The target was elongation factor 1-beta from Thermoprotei: MARVAVLIRVLPEDAELKPEELKNRIAEKLPQKYQIAQYQAEPIAFGLEALRMVIFMPEETEGGTEELETIIQSVPGVSQLDVLNVTRLQE

The starting binder was a nanobody, numbered here sequentially along its chain: QWQLVESGGGLVQAGGSLRLSCTASGFTVSSNIVGWYRQTAGNEREWVAFITRLGRTHYADSVKGRFTISRDNAKNTVYLQMNSLKPEDTAVYYCAALDLRTVELSWGQGTPVTVSS

This is the structural model for those sequences.
């Protein structure tokens, strides 16, 4: 099954919302075809951290990353989402 | 273009108070994270206080209980009320705003604060 890796940066709405909790909220809403392969904190300013994720998804997904972006944006505590890169995985 | 203009710095005796102001243009303070850094000679800038979009306030341990950050959305202005000032609070104070879209900081020109013993 052909897959792509999507690199996403998510900014929290609230400075007290840490990347791990934000990741857990996102994971609860993601359909199984979207798999969080890696995540890490990215320091930005004022001691705040953004959430960076690598998400695997099927290459043939209708609409590309649109559904993934819509789901993540709907998660409580998400302020801003940016798709930084999309890379085809070898199979 | 994002601009930040600080005012209210000066010379004050230990135990005294000052109120710093930061007026923004080119963006809305209530739509971003805005706060204060300070810098002493020979050191990197350190964050002091900030206020989030939702109005939650955060303080460095060194200023908790003495400094209060606040926001006046009608004036597009953020304030830092500094009470019980100590000589170690002597620094150049910078207003900073985090653009949540680009993850970049914008800085004011800085306002010097000197606390004499």
């Amino acid at each position: 099954m052909a897959r792509v890796a999507v690199l996403i940066r998510v900014l929290p709405e609230d400075a007290e919302l840490k990347p791990e909790e934000l990741k857990n909220r996102i994971a609860e809403k993601l359909p199984q075809k979207y798999q969080i392969a890696q995540y890490q904190a990215e320091p930005i300013a004022f001691g705040l951290e953004a959430l960076r994720m690598v998400i695997f998804m099927p290459e043939e997904t209708e609409g590309g990353t649109e559904e993934l972006e819509t789901i993540i944006q709907s998660v409580p505590g998400v302020s801003q989402l940016d798709v930084l890169n999309v890379t085809r995985l070898q199979e | 273009q994002w601009q930040l203009v600080e005012s209210g710095g000066g010379l004050v005796q230990a135990g005294g108070s000052l109120r710093l102001s930061c007026t923004a243009s080119g963006f809305t303070v209530s739509s971003n994270i805005v706060g204060w850094y300070r810098q002493t000679a020979g050191n990197e800038r350190e964050w002091v206080a900030f206020i989030t979009r939702l109005g939650r306030t955060h303080y460095a341990d060194s200023v908790k209980g003495r400094f209060t950050i606040s926001r006046d959305n009608a004036k597009n202005t953020v304030y830092l009320q500094m009470n019980s000032l100590k000589p170690e609070d002597t620094a150049v104070y910078y207003c900073a705003a985090l653009d949540l879209r680009t993850v970049e900081l914008s800085w004011g020109q800085g306002t010097p604060v000197t606390v004499s013993s």

Every structure and every effect on binding described here was predicted by computation rather than measured.

## Mutant 1: positions 50 and 103

The binder's phenylalanine 50 was changed to arginine and its valine 103 to alanine. Phe50, in CDR2, had rested against target Ala15, Phe46 and Leu48, and Val103, in CDR3, against target Arg9, Leu11 and Ile44. The pair was predicted to outperform the starting design and became the reference, the best design so far and the basis for further mutations.

Arg50 still touched Phe46 and Leu48 and added a hydrogen bond to the Phe46 backbone, while Ala103 kept only Ile44. Elsewhere, binder Ile33 reached target Leu11 and Gln80, and binder Thr52 hydrogen-bonded to target Glu13. The gain may have come from this broader resettling, and neither mutation could be credited alone.

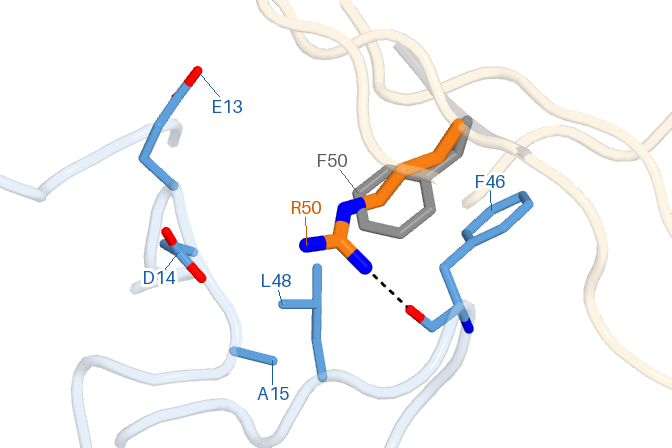
Phenylalanine 50 to arginine near target Phe46 and Leu48, with the old binder laid onto the new pose (old side chain gray, new orange, target residues blue). Throughout, dashed lines are the polar contacts of just the one model drawn; the text goes by what most predictions agree on, which may be fewer bonds.

## Mutant 2: positions 98 and 100

In CDR3, leucine 98 was changed to tryptophan and leucine 100 to threonine. Leu98 had touched target Leu11 and Ile44, while Leu100 had spanned target Arg9, Leu11, Gln80, Leu81 and Asp82. The change sharply reduced predicted affinity.

Trp98 kept the old partners and added target Ala45, but Thr100 retained only Gln80, and binder residues 100 and 101 lost their backbone hydrogen bonds to Arg9. The bulky ring, the shorter threonine or both probably loosened the loop from the target's strands.

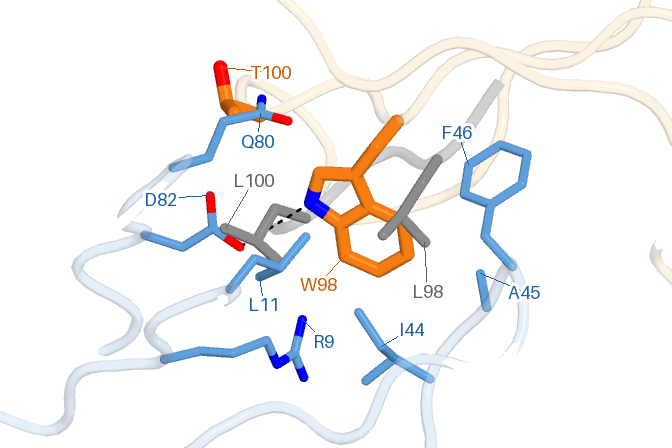
Leucine 98 to tryptophan and leucine 100 to threonine, near target Arg9, Leu11, Ile44 and Gln80.

## Mutant 3: position 58

Histidine 58 in CDR2, which had hydrogen-bonded to the backbone of target Glu13 and touched Asp14, was changed to tyrosine. Swapped into the reference, tyrosine left computed binding about the same and was not kept.

Tyr58 lay against both target residues without the hydrogen bond. Binder Arg50 bonded to the Glu13 backbone instead, while binder Ile33 lost its bond to target Gln80, so gains and losses may have cancelled.

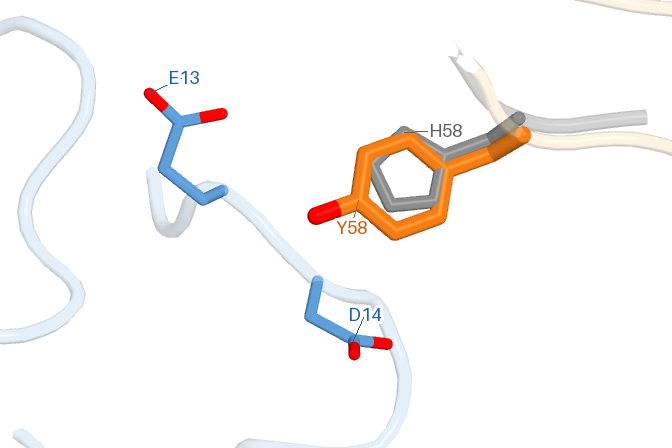
Histidine 58 to tyrosine, beside target Glu13 and Asp14.

## Mutant 4: position 98

Leucine 98, in contact with target Leu11 and Ile44, was changed to valine. The predicted effect on binding was unfavorable.

Val98 touched target Ile44 and Phe46 but no longer Leu11. Valine is also hydrophobic but is one carbon shorter, and apparently could not bridge the two strands.

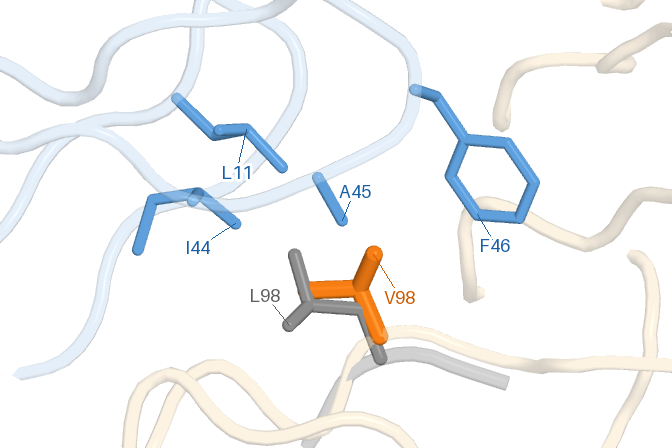
Leucine 98 to valine, among target Leu11, Ile44 and Phe46.

## Mutant 5: positions 32 and 105

Asparagine 32 in CDR1 was changed to phenylalanine and leucine 105 in CDR3 to glutamine. Asn32 had only grazed target Gln80, whereas Leu105 had covered target Ala45 and Phe46. This mutant was modelled as a far weaker binder than the reference.

Phe32 found no lasting partner, Gln105 kept only Ala45, and the hydrogen bonds from binder Ile33 and Thr52 to the target disappeared. Removing a hydrophobic neighbor of Phe46 was a plausible cost, although Phe32 may have contributed.

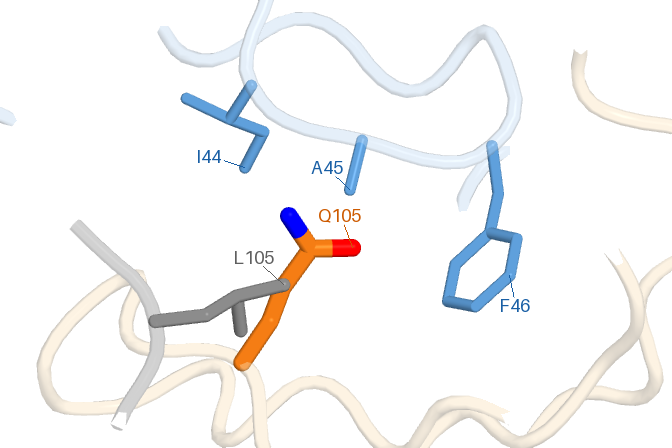
Leucine 105 to glutamine, beside target Ile44, Ala45 and Phe46.

## Mutant 6: position 50

Arginine 50, which had touched target Phe46 and Leu48 and bonded to the Phe46 backbone, was changed to tyrosine. In the prediction, this mutant bound the target worse.

Tyr50 met target Ala15 and Phe46 but gave up Leu48 and the hydrogen bond, and binder Ile33 and Leu98 both left target Leu11. The rigid, hydroxyl-tipped ring seemed to seat the binder less well on this hydrophobic patch.

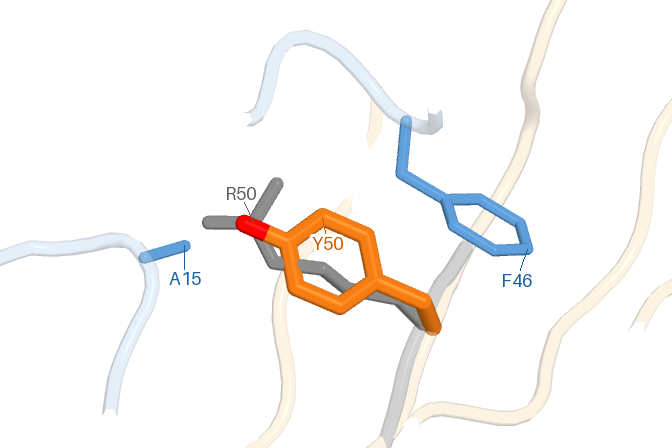
Arginine 50 to tyrosine near target Ala15 and Phe46, with the old binder laid onto the new pose.

## Mutant 7: position 33

Isoleucine 33 in CDR1 was changed to threonine. It had touched target Leu11 and Phe46, and its backbone had hydrogen-bonded to target Gln80. The mutant outperformed the reference in predicted binding and replaced it.

Thr33 gave up Leu11, kept the other contacts and added a second hydrogen bond to Gln80. Threonine is branched like isoleucine but carries a hydroxyl, which probably suited this boundary between hydrophobic and polar surface.

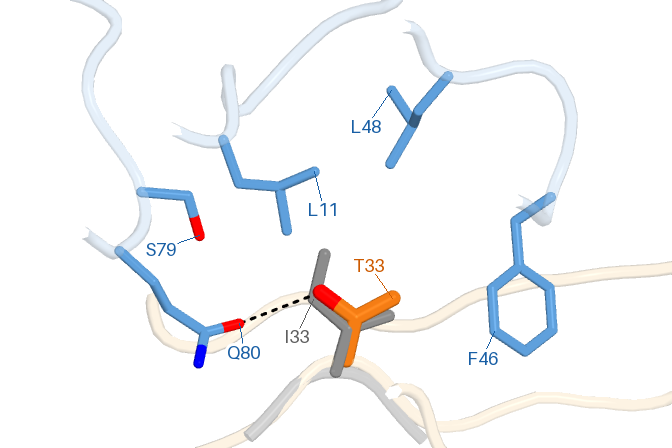
Isoleucine 33 to threonine, near target Leu11, Phe46 and Gln80.

## Mutant 8: positions 50 and 52

Arginine 50 was changed to leucine and threonine 52 to valine. These CDR2 residues had hydrogen-bonded to the target's Phe46 backbone and Glu13, respectively. Together the mutations lowered computed affinity.

Leu50 touched Phe46 but missed target Leu48, and Val52 merely rested against Glu13. Neither side chain can form a hydrogen bond, which, along with the lost Leu48 contact, could explain the decline.

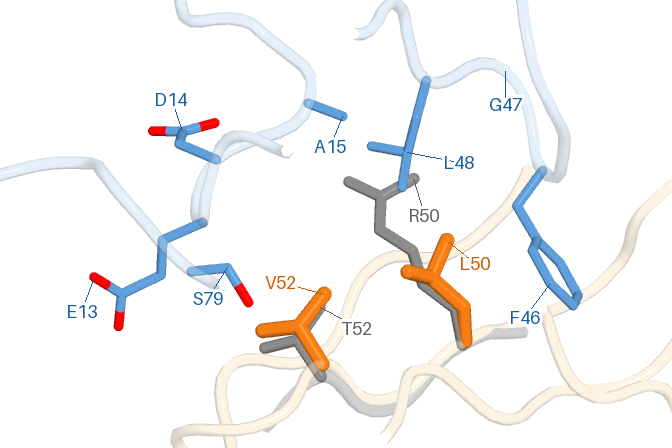
Arginine 50 to leucine and threonine 52 to valine, near target Glu13, Phe46 and Leu48.

## Mutant 9: positions 53 and 54

In CDR2, arginine 53 was changed to threonine and leucine 54 to lysine. Arg53 had bonded to the backbone of target Ser79 and touched Gln80, while Leu54 had contacted target Glu13. The pair did not appreciably alter predicted binding and was not carried forward.

Thr53 preserved the arginine's contacts and added a hydrogen bond to Ser79. Lys54 traded a backbone bond with Glu13 for a bond to the backbone of target Val78, and binder Ser31 lost one to Gln80. These polar exchanges appeared to balance.

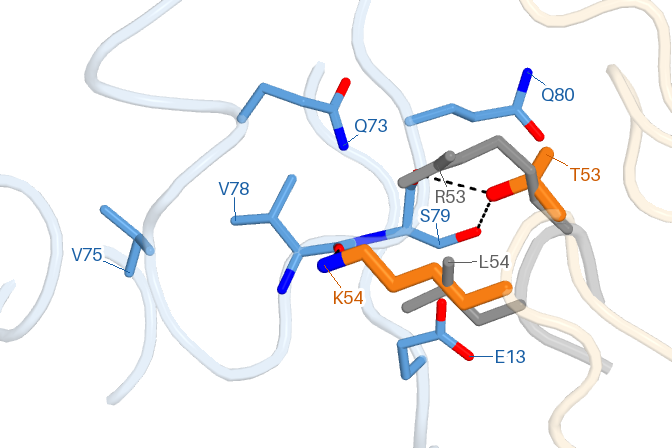
Arginine 53 to threonine and leucine 54 to lysine, near target Glu13, Val78, Ser79 and Gln80.

## Mutant 10: positions 53 and 101

Arginine 53, the partner of target Ser79 and Gln80, was changed to leucine, and arginine 101 in CDR3 to asparagine. Arg101 had lain against target Asp82, with its backbone bonded to target Arg9. The computed effect on binding was strongly unfavorable.

The mutant could not be placed reliably on the target, so its contacts offered no explanation. Losing two positive charges against an acidic protein may have mattered.

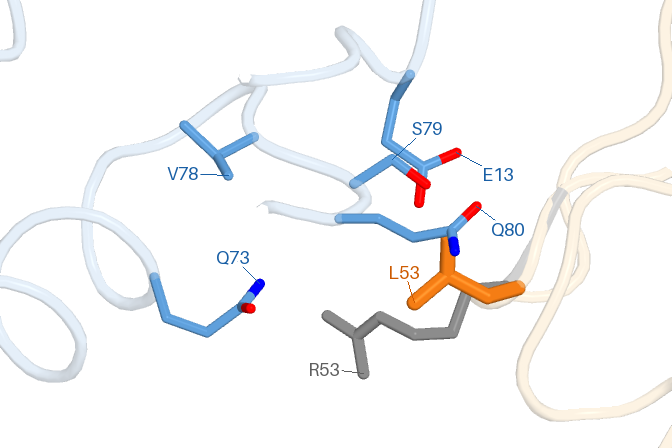
Arginine 53 to leucine near target Ser79 and Gln80, with the mutant laid onto the earlier design's pose.

## Mutant 11: positions 32 and 50

Asparagine 32, at the fringe of target Gln80, was changed to histidine, and arginine 50, against target Phe46 and Leu48, back to phenylalanine. The mutant was predicted to be a stronger binder and became the reference.

His32 likewise only brushed Gln80. Phe50 covered Phe46 and Leu48 without arginine's hydrogen bond, and binder Thr33 lost both of its bonds to Gln80. The contacts therefore did not explain the gain. An aromatic ring may be cheaper to bury here than a charge, but its effect could not be separated from that of His32.

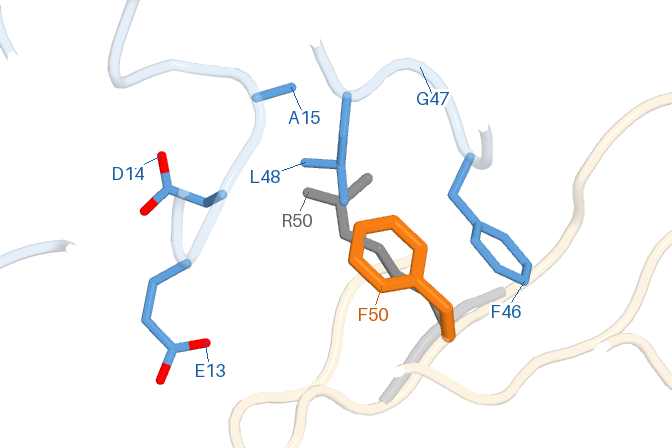
Arginine 50 to phenylalanine, beside target Phe46 and Leu48.

## Mutant 12: positions 54 and 103

Leucine 54, which had touched target Glu13, was changed to proline, and alanine 103, which had touched target Ile44, back to valine. As modelled, this mutant bound far worse.

Pro54 added contact with target Ser79 and Val103 with target Arg9. However, binder Thr52 lost its hydrogen bond to Glu13, and the salt bridge from binder Arg56 moved from target Asp14 to Glu13. Proline restricts the backbone and may have distorted CDR2, though valine could have shared the blame.

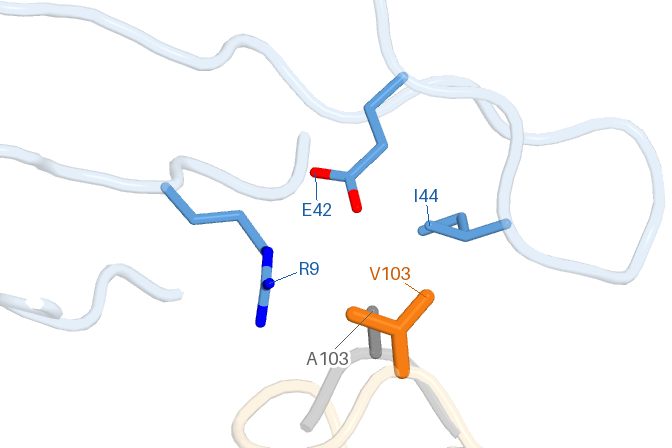
Alanine 103 to valine, near target Arg9, Glu42 and Ile44.

## Mutant 13: positions 52 and 53

Threonine 52 was changed to lysine and arginine 53 to tyrosine. They had hydrogen-bonded to the target's Glu13 and Ser79 backbone, respectively. In predicted binding, the pair underperformed the reference by a wide margin.

Lys52 still touched Glu13 but bonded to the backbone of target Pro12, and Tyr53 only skimmed target Ser79 and Gln80. Losing both original hydrogen bonds probably weakened the hold of CDR2.

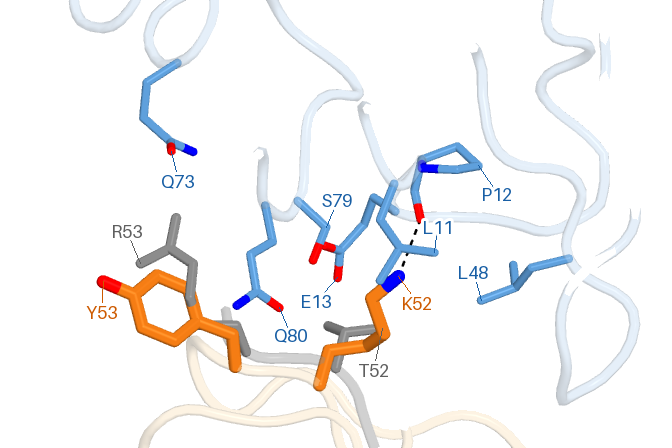
Threonine 52 to lysine and arginine 53 to tyrosine, near target Pro12, Glu13, Ser79 and Gln80.

## Mutant 14: position 52

Threonine 52, hydrogen-bonded to target Glu13, was changed on its own to tyrosine. The mutation reduced modelled affinity.

Tyr52 spread over target Pro12, Glu13, Asp14 and Leu48 and bonded to the Ala15 backbone. Yet the bond to Glu13 was gone, and binder His58 shifted from Glu13 and Asp14 to Ala15. Broader contact apparently could not replace a small, well-placed hydroxyl.

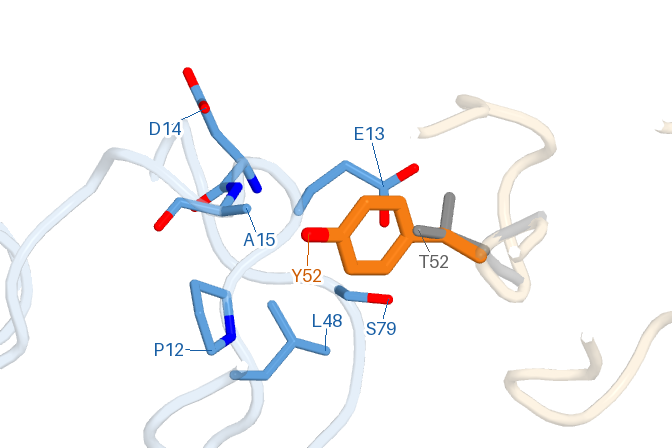
Threonine 52 to tyrosine, among target Pro12, Glu13, Asp14, Ala15 and Leu48.

## Mutant 15: position 50

Phenylalanine 50, seated on target Phe46 and Leu48, was changed to lysine. Placed in the reference, lysine severely impaired predicted binding.

Lys50 bonded to the Phe46 backbone, as arginine had, but missed Leu48, and binder Thr52 and Leu54 both left target Glu13. Tyrosine and leucine had also missed Leu48, suggesting that this contact mattered more than the hydrogen bond.

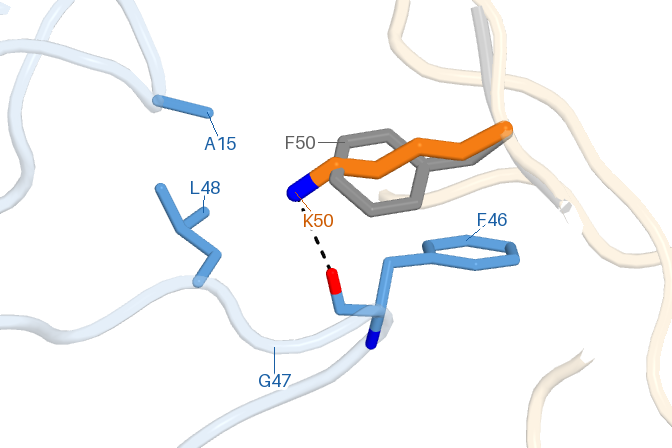
Phenylalanine 50 to lysine near target Phe46 and Leu48, with the old binder laid onto the new pose.

## Mutant 16: positions 58 and 98

Histidine 58, next to target Glu13 and Asp14, was changed to tryptophan, and leucine 98, on target Leu11 and Ile44, to aspartate. The expected effect on binding was highly unfavorable.

No dependable model of the complex emerged, leaving the new contacts unknown. A charge facing hydrophobic side chains was a likely penalty, and the larger ring may have added to it.

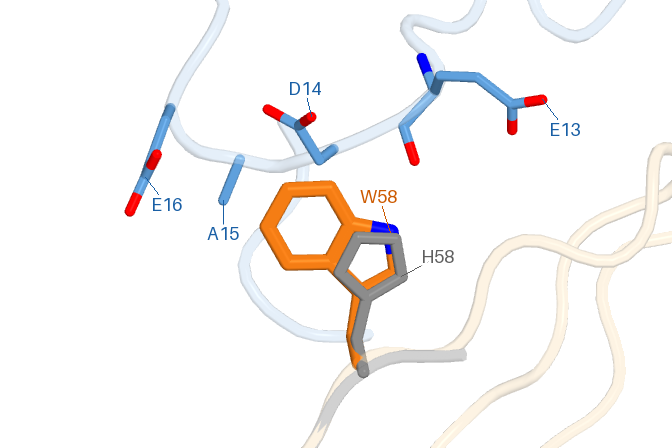
Histidine 58 to tryptophan near target Glu13 and Asp14, with the mutant laid onto the earlier design's pose.

## The final design and the target's preferences

The best design was mutant 11: QWQLVESGGGLVQAGGSLRLSCTASGFTVSSHTVGWYRQTAGNEREWVAFITRLGRTHYADSVKGRFTISRDNAKNTVYLQMNSLKPEDTAVYYCAALDLRTAELSWGQGTPVTVSS

It differed from the start by asparagine 32 to histidine, isoleucine 33 to threonine and valine 103 to alanine, with position 50 restored to phenylalanine. It was predicted to bind far better than the start, through a confidently modelled interface.

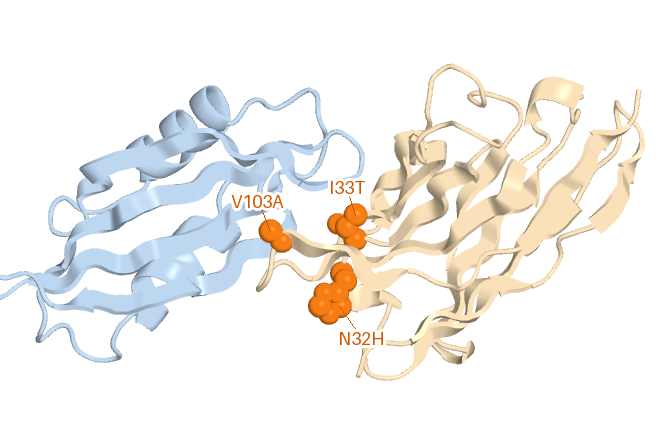
The final complex, with the target pale blue, the binder pale orange and the side chains that differ from the start as orange spheres.

The predictions favored a largely hydrophobic enclosure for target Phe46, formed by binder Thr33, Phe50 and Leu105 with framework Tyr37 and Trp47. Position 50 did best with a side chain that also reached target Leu48, and the smaller, more polar threonine at 33 was the only improvement isolated by a single mutation. In CDR3 they favored leucines at 98 and 100 over target Leu11, backbone hydrogen bonds from Leu100 and Arg101 to target Arg9 and, less certainly, a small residue at 103 against target Ile44.

Along the target's acidic Glu13 and Asp14 loop, the predictions favored a small hydrogen-bonding residue at binder position 52, supported by Arg56 and His58. Tyrosine at 58 was tolerated, as was threonine at 53 paired with lysine at 54. They disfavored tyrosine or lysine at 50, tyrosine at 52 and valine at 98. On the weaker evidence of paired mutations, they also argued against bulk or charge at 98, polar residues at 100 and 105, proline at 54, and leucine or tyrosine at 53.